# Interface mutations in a minibinder against ExoI

The target is succinoglycan biosynthesis protein ExoI from Alphaproteobacteria.

Target sequence: MGHKTPPPQSTARPRQSTIPKQVRPTRKTTAPSATASRPPPKSSNPEVGKKLEGPAYIIDGDSLRIQKTEIRLFGVDAPEINHPYGQKAKWKLLELCKGQRITAEITAIDHFGRAVAKCYLPDGTDVSAEMVRQGHAIDWPRHSGGVYTHLESPGLRKRLWLANARQNGQMFLWQRYEERKAAAKQKREQ

Starting binder sequence: SYEEDFKEAKKIYKEAEKEFEKGGKSLKQLLDLGEIAIEAYFQLLEIVKETGEPKKYAKQIDQYEELLSKIFSQVFDKLAYTTKKELKKQGIIP

A model of the two together, with the target as the first chain:
């Protein structure tokens, strides 16, 4: 006997049987005819030098989304979400950005097409710098030019050991972790 | 059940913690301990994902992450003084 009635689930699993037959994925990014749907006059895709502003949706400790654009934080490396301290890094970035209008200045487009940006709180705080200062990311000197290294507390790279291993070329530690993760997942699925 | 899975993860964690606290570990022994502690940590993360109750397990998440960082801090200390030849000899790298 539960304390809570189950929520109504009549629409919990949407089966959109009434959708008009335009199943062709919207991969037709251009209208098939002049009267269908016009694409925006300019793609909303990011460009180097462009600024985006708005509330941020946090993906993980070094990734967020502003105005439907996924943004990688400039110059830092946070633990992956499923690595030790990864959830804490995500929560810290959420704490920094919650209720704030974030300004992102796009500095590069990576080879996956993702915007890399310097992100700022309204008071001018560099979000990447604060993530390092608060112990939730390490500098990535190849990408930052080393500008955040002085913000790292003693012992930070030992605590964020998987990010540190990646930057030191010690990928056998990453491989060991990923193998144990895969093995544990297999056991649970048996 | 999640309770049984949690008890198993705790057992693995506590055994790794006890063994680590004895000290005197070689690099290979530390890596083997780290592997055991990683398994406990990942089992805990899966329980959190499946139950949707991160606050319920927050103390254990903290404890497991701290143990891992302590183990791998010593791993990095020993790696600074371990040659690639020695790593291959110990079977740590191919």
């Amino acid at each position: 006997m539960g304390h809570k009635t189950p929520p109504p689930q009549s629409t919990a699993r949407p089966r959109q049987s009434t959708i008009p037959k335009q199943v062709r994925p919207t991969r037709k990014t251009t209208a098939p005819s002049a009267t269908a749907s016009r694409p925006p006059p300019k793609s909303s895709n990011p460009e180097v030098g462009k600024k985006l502003e708005g509330p941020a949706y946090i993906i993980d400790g070094d990734s967020l989304r502003i105005q439907k654009t996924e943004i990688r934080l400039f110059g830092v490396d946070a633990p992956e979400i499923n690595h030790p301290y990864g959830q804490k890094a995500k929560w810290k970035l959420l704490e920094l950005c919650k209720g704030q209008r974030i300004t992102a200045e796009i500095t590069a487009i990576d080879h996956f097409g993702r915007a890399v940006a310097k992100c700022y709180l309204p008071d001018g705080t560099d979000v990447s710098a604060e993530m390092v200062r608060q112990g939730h990311a390490i500098d990535w000197p190849r990408h930052s030019g080393g500008v955040y290294t002085h913000l790292e507390s003693p012992g930070l790279r030992k605590r964020l050991w998987l990010a540190n291993a990646r930057q030191n070329g010690q990928m056998f530690l990453w491989q060991r972790y990923e193998e144990r993760k895969a093995a544990a997942k297999q056991k649970r699925e048996q | 059940s999640y309770e049984e899975d949690f008890k198993e993860a705790k057992k693995i964690y506590k055994e790794a913690e006890k063994e680590f606290e004895k000290g005197g570990k070689s690099l290979k022994q530390l890596l083997d301990l780290g592997e055991i502690a990683i398994e406990a940590y990942f089992q805990l993360l899966e329980i959190v994902k499946e139950t949707g109750e991160p606050k319920k397990y927050a103390k254990q998440i903290d404890q497991y992450e701290e143990l891992l960082s302590k183990i791998f801090s010593q791993v990095f200390d020993k790696l600074a003084y371990t040659t690639k030849k020695e790593l291959k000899k110990q079977g740590i790298i191919p």

All structures and binding outcomes here are computed predictions, not laboratory measurements.

## The helix 2 and helix 3 faces

Trial 1 combines Pro54→Phe and Asp77→Glu in binder helix 3. Pro54 has no lasting target contact, while Asp77 forms a salt bridge with target Lys158. Predicted binding is improved, and the variant becomes the parent sequence, on which further mutations are made and judged. Phe54 rests against target Trp91 and Glu77 keeps the bridge. Aromatic packing may help, but the two effects are not separated.

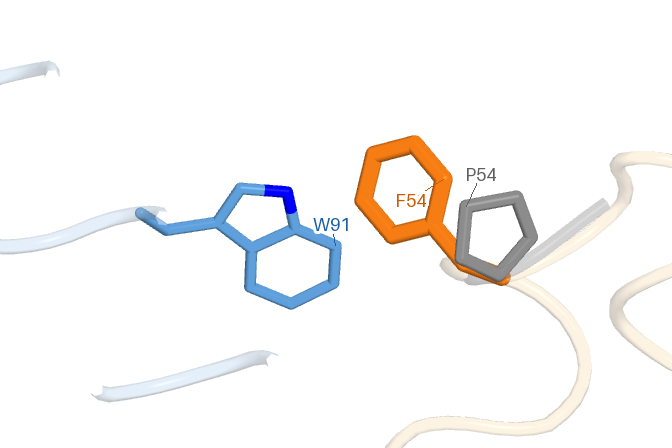
Pro54→Phe beside target Trp91, with the old side chain gray, the new one orange and the target blue. Only one of the repeated predictions is pictured each time, with dashes for its possible hydrogen bonds; the text counts only contacts that most of the models share.

Trial 2 makes Phe42→Asn in helix 2, replacing a ring that touches target Asn82, Trp174 and Tyr177. The variant is superior by the score and is carried forward. Asn42 hydrogen-bonds to target Tyr177 and contacts Lys181, suggesting that a small polar group suits this partly polar site.

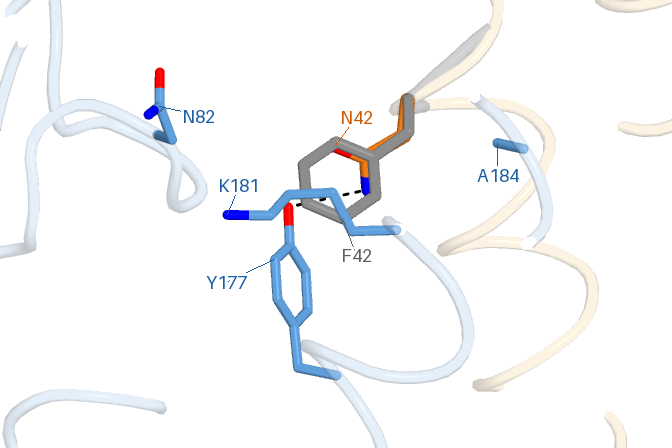
Phe42→Asn among target Asn82, Tyr177, Lys181 and Ala184.

Trial 3 pairs Glu35→Asp with Asn42→Thr. Glu35 forms a salt bridge with target Arg176 and lies against Arg180, and Asn42 bonds to target Tyr177. Predicted binding is essentially unchanged, so the parent sequence stays. Asp35 preserves the bridge, while Thr42 exchanges the hydrogen bond for packing against target Ala184 and Lys185, which may compensate.

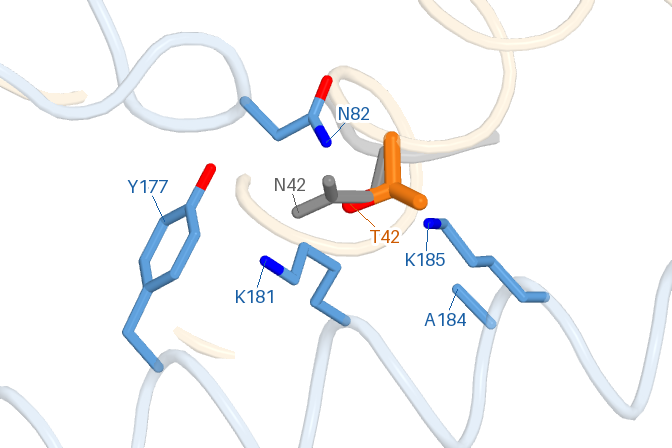
Asn42→Thr near target Tyr177, Lys181, Ala184 and Lys185.

Trial 4 makes the reversion Glu77→Asp, at a residue with no persistent target contact in the current parent sequence. The two designs are comparable by the score, and Glu77 is retained. Asp77 pairs with target Lys158, but either acid appears to serve.

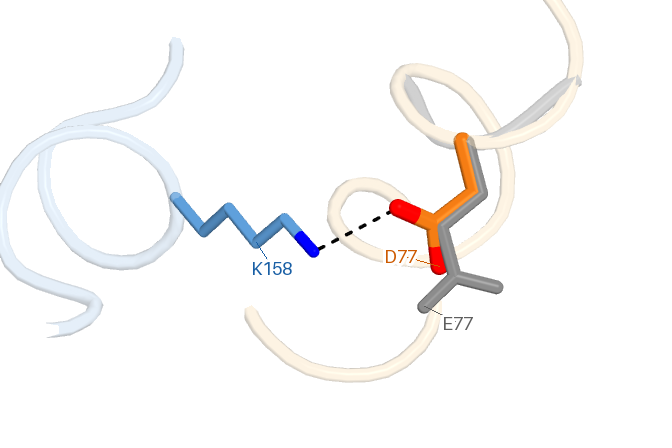
Glu77→Asp beside target Lys158.

## The hydrophobic center

Trial 5 introduces Phe72→Val and Ile92→Gly. Phe72 sits against target Trp161 and Leu173, while Ile92 contacts target Phe172 and hydrogen-bonds through its backbone to Arg176. Predicted binding is greatly reduced, and neither mutation is kept. The complex cannot be modelled reliably. Both mutations remove nonpolar surface, which plausibly leaves the target's hydrophobic patch poorly covered.

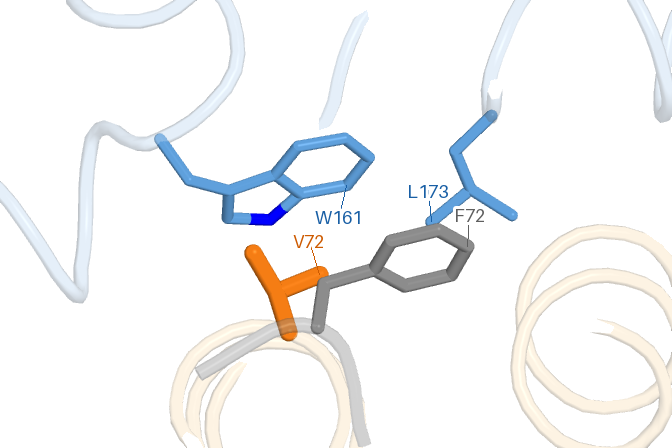
Phe72→Val with target Trp161 and Leu173.

Trial 6 combines Leu31→Ala, Leu68→Arg and Ile93→Val. Leu31 grazes target Leu173 and Arg176, Leu68 meets target Trp161, and Ile93 meets target Phe172. Far inferior by the score, the variant is dropped. Its placement on the target is uncertain. Burying a charge at position 68 could be costly, although the two shortened side chains may also contribute.

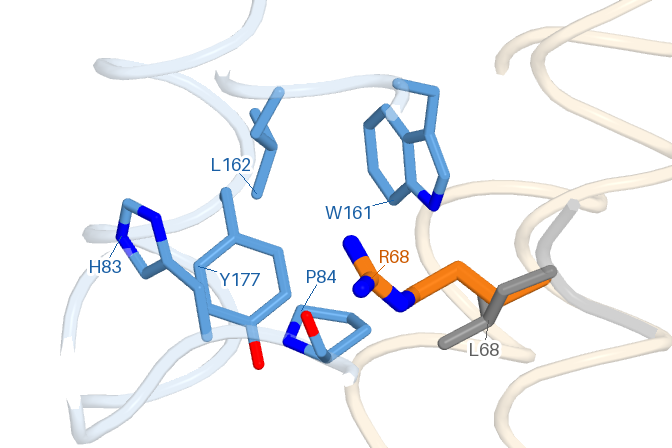
Leu68→Arg near target Pro84, Trp161 and Tyr177.

## The acidic contacts

Trial 7 tests Glu65→Ile. Glu65 lies against target Pro84 and Tyr85, hydrogen-bonds to the Tyr85 backbone and forms a salt bridge with Lys88. Predicted binding is sharply reduced, so Glu65 stays. No dependable binding mode emerges, probably because an isoleucine side chain can neither accept a hydrogen bond nor pair with a charge.

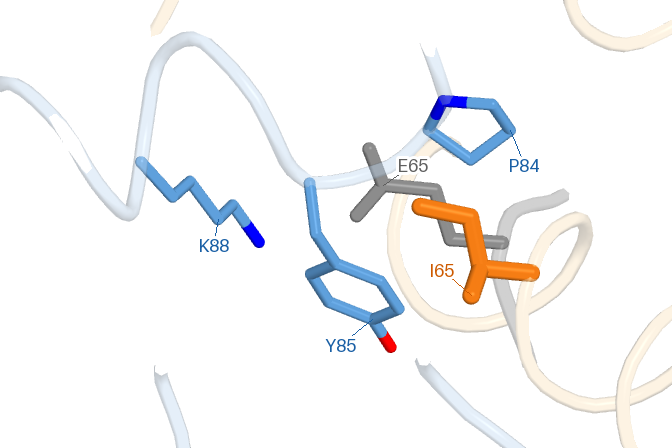
Glu65→Ile beside target Pro84, Tyr85 and Lys88.

Trial 8 makes Glu39→Met, Asp62→Trp and Glu65→Tyr. Glu39 pairs with target Arg180 and touches Ala184, while the other two acids pair with target Lys88. This variant is far inferior by the score and is discarded. Its contacts cannot be assigned with confidence. Loss of the acids facing Lys88 is a likely cause, consistent with trial 7, though added bulk may matter too.

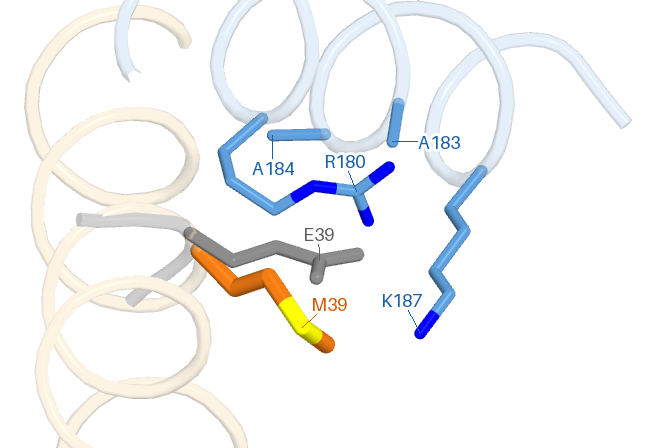
Glu39→Met near target Arg180, Ala183, Ala184 and Lys187.

Trial 9 applies Glu35→Gln to the acid lying against target Arg176 and Arg180. A large reduction in predicted binding follows, and the parent sequence stands. Gln35 still touches both arginines, but its salt bridge to Arg176 is gone, as is the one from binder Glu39 to Arg180. Since aspartate is tolerated in trial 3, charge seems more important here than length.

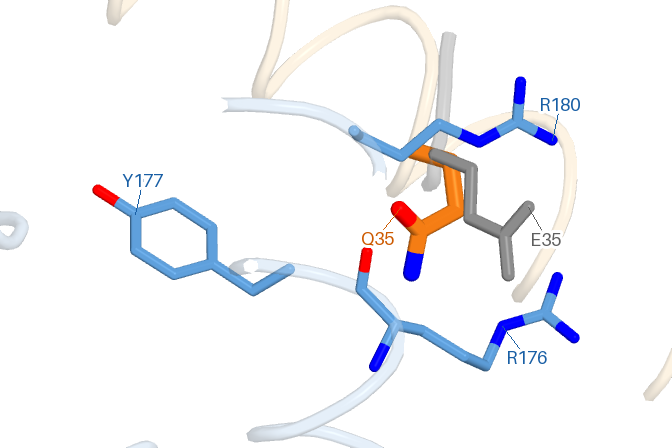
Glu35→Gln with target Arg176, Tyr177 and Arg180.

Trial 10 brings together Glu39→Trp, Gln43→Tyr and Ile92→Lys. On the target, Glu39 pairs with Arg180, Gln43 touches Ala184, and Ile92 engages Phe172 and Arg176. Predicted binding is reduced, and the set is not adopted. Both new rings reach target Lys187, and Tyr43 hydrogen-bonds to target Arg188. However, the binder shifts and its residues 92 and 93 leave target Phe172, which may outweigh these gains.

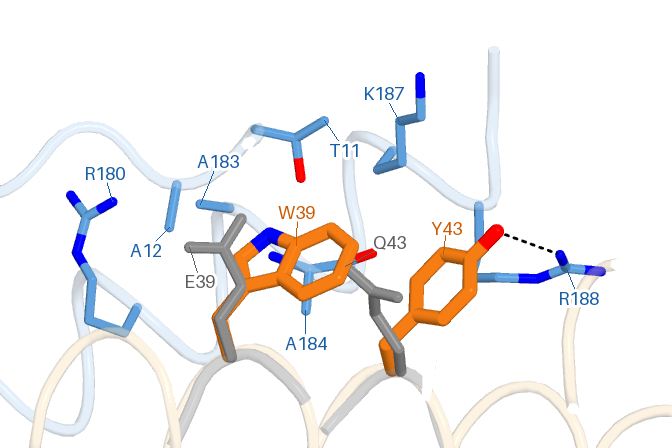
Glu39→Trp and Gln43→Tyr near target Arg180, Ala184, Lys187 and Arg188.

Trial 11 couples Glu39→Leu, at the salt bridge to target Arg180, with Glu66→Asp, at a marginal contact with target Tyr85. The variant is about level by the score, and the parent sequence is retained. Leu39 rests on target Ala183 and Ala184, while Asp66 stays peripheral. Nonpolar packing apparently can replace this bridge.

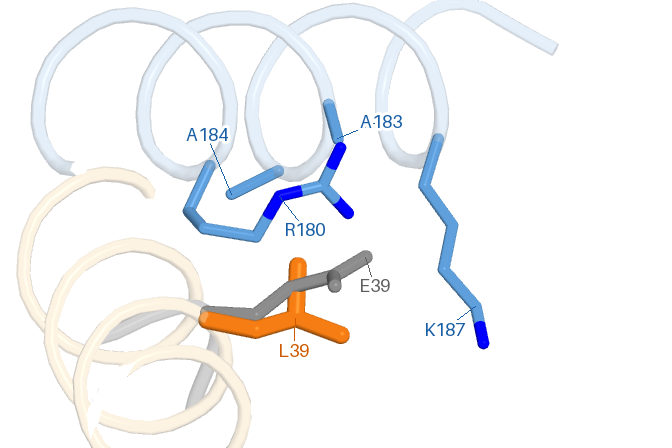
Glu39→Leu beside target Arg180, Ala183, Ala184 and Lys187.

## Helix 3 and the surroundings of target Trp161

Trial 12 makes Phe72→Met, replacing the ring against target Trp161 and Leu173. Predicted binding is greatly reduced, so Phe72 remains. Met72 reaches Trp161 but not Leu173, and the binder moves on the target. A flexible hydrophobic chain seems a poor substitute for a broad, rigid ring.

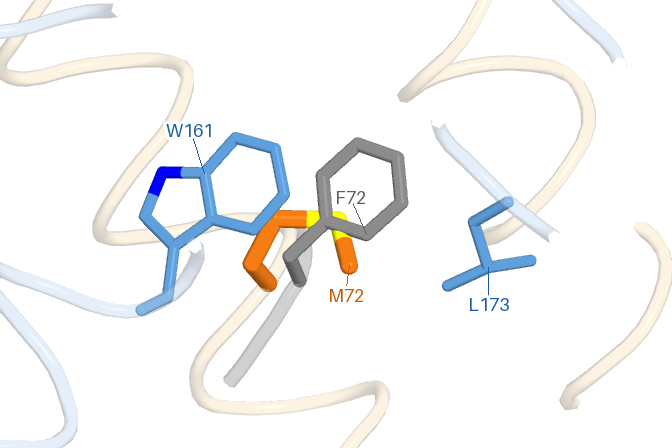
Phe72→Met with target Trp161 and Leu173.

Trial 13 pairs Glu65→Asp with Ile92→Trp. Glu65 engages target Pro84, Tyr85 and Lys88, and Ile92 engages target Phe172 and Arg176. By the score the variant is far inferior, and it is set aside. In a shifted complex, Asp65 still bonds to the Tyr85 backbone but loses Lys88, while Trp92 keeps its packing without the backbone hydrogen bond. Aspartate may be too short, although either mutation could be responsible.

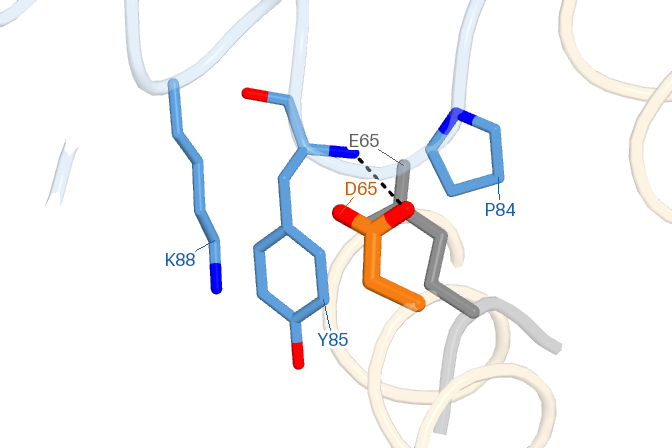
Glu65→Asp beside target Pro84, Tyr85 and Lys88.

Trial 14 combines Phe54→Pro, Ser73→Gly and Lys84→Glu. Phe54 touches target Trp91, Ser73 touches target Lys158, and Lys84 in binder helix 4 has no regular target partner. Predicted binding is improved, and all three mutations enter the parent sequence. The Trp91 contact disappears, Gly73 only brushes Lys158, and Glu84 stays off the interface. Binder Glu77 regains its bridge to Lys158, and binder Phe76 adds contact with target Asn164. Glycine may give Lys158 room, but the contacts do not establish which mutation helps.

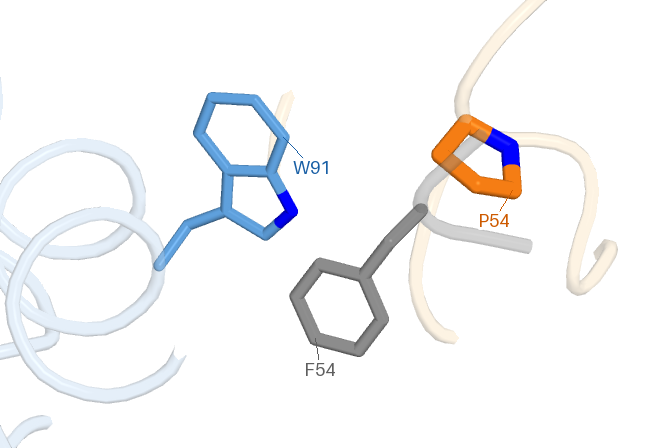
Phe54→Pro beside target Trp91.

Trial 15 introduces Ile38→Trp, Leu79→Tyr and Ile92→Trp. Ile38 fits among target Trp161, Tyr177 and Arg180, and the other two contact target Phe172. The result is far inferior by the score and is not carried forward. Trp38 reaches target Leu162 and Trp174, but the binder is displaced, Trp92 loses Phe172, and salt bridges from binder Asp5 and Glu39 break. The combined bulk probably disturbs a close fit.

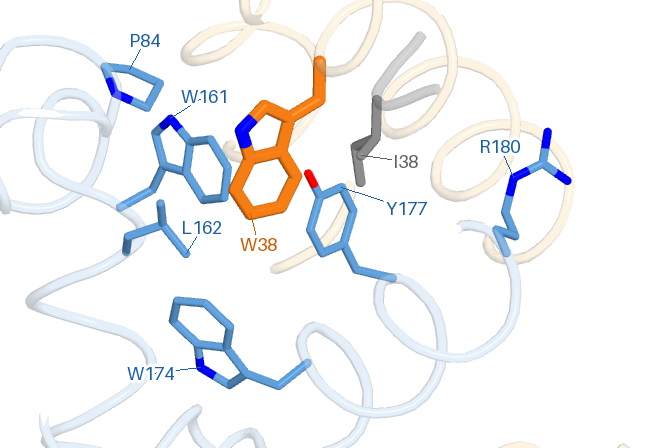
Ile38→Trp among target Trp161, Leu162, Trp174 and Tyr177.

## The edge at target Arg188

Trial 16 tests Glu46→Leu, at a residue resting against target Arg188. With predicted binding effectively unchanged, Glu46 is kept. Leu46 also touches target Ala184 and Lys185, so extra packing at this edge appears to offer little.

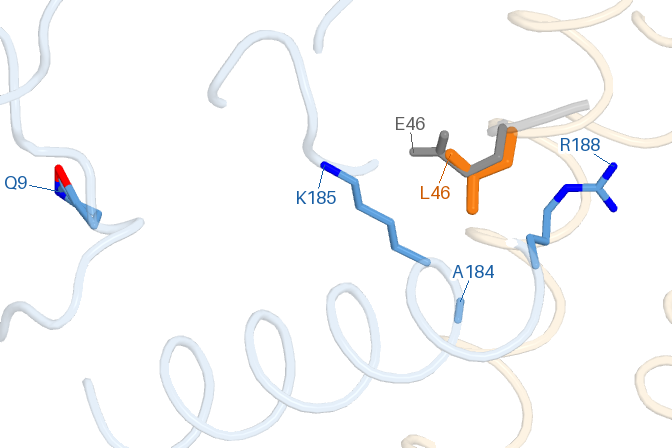
Glu46→Leu near target Ala184, Lys185 and Arg188.

Trial 17 makes Asp5→Trp and Gly73→Tyr. Asp5 in helix 1 forms a salt bridge with target Arg188, and Gly73 has slight contact with target Lys158. Predicted binding is reduced, leaving the parent sequence in place. Trp5 lies against Arg188 and Tyr73 against Lys158, but the bridges from binder positions 5 and 77 are lost. Ring packing may not make up for those charge pairs.

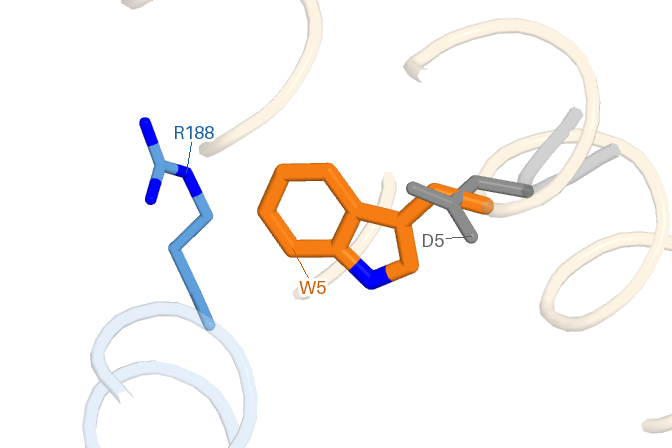
Asp5→Trp beside target Arg188.

## The whole interface

The best design comes from trial 14 and is far superior to the start by the score, with a confidently predicted interface. It carries Phe42→Asn, Ser73→Gly, Asp77→Glu and Lys84→Glu.

Final binder sequence: SYEEDFKEAKKIYKEAEKEFEKGGKSLKQLLDLGEIAIEAYNQLLEIVKETGEPKKYAKQIDQYEELLSKIFGQVFEKLAYTTEKELKKQGIIP

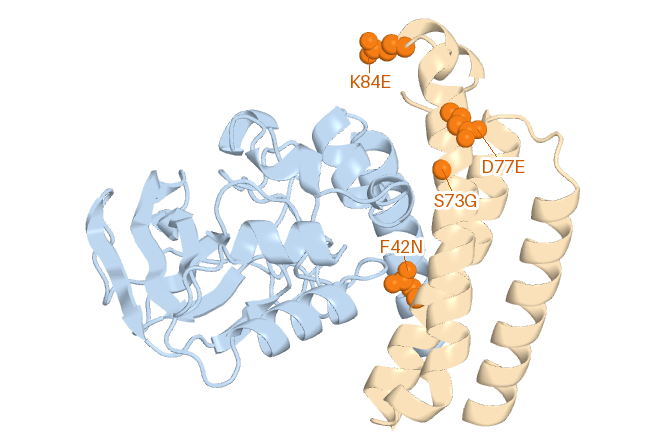
The final complex, with the target pale blue, the binder pale orange and side chains that differ from the start as orange spheres.

The predictions favor a closely fitted hydrophobic center over target Trp161, Phe172 and Leu173. Binder Phe72 has the clearest support, since even methionine is a poor replacement. Binder Ile38, Leu68, Leu79, Ile92 and Ile93 surround it but are mutated only in combinations, and Phe76 is untested.

Around this center, the predictions favor acids facing the target's basic residues, especially glutamate at binder position 65 for target Lys88 and the Tyr85 backbone, and a negative charge at position 35 for target Arg176. Binder position 42 prefers a small polar side chain to phenylalanine, positions 39 and 46 tolerate leucine, and position 77 accepts either acid. Gly73 and Glu84 are supported only together with the return to Pro54.

The changes to avoid for predicted binding are neutralizing binder position 35 or 65 and removing the ring at 72. Combined mutations also argue against a charge at 68 and against adding several bulky aromatics where the surfaces already meet.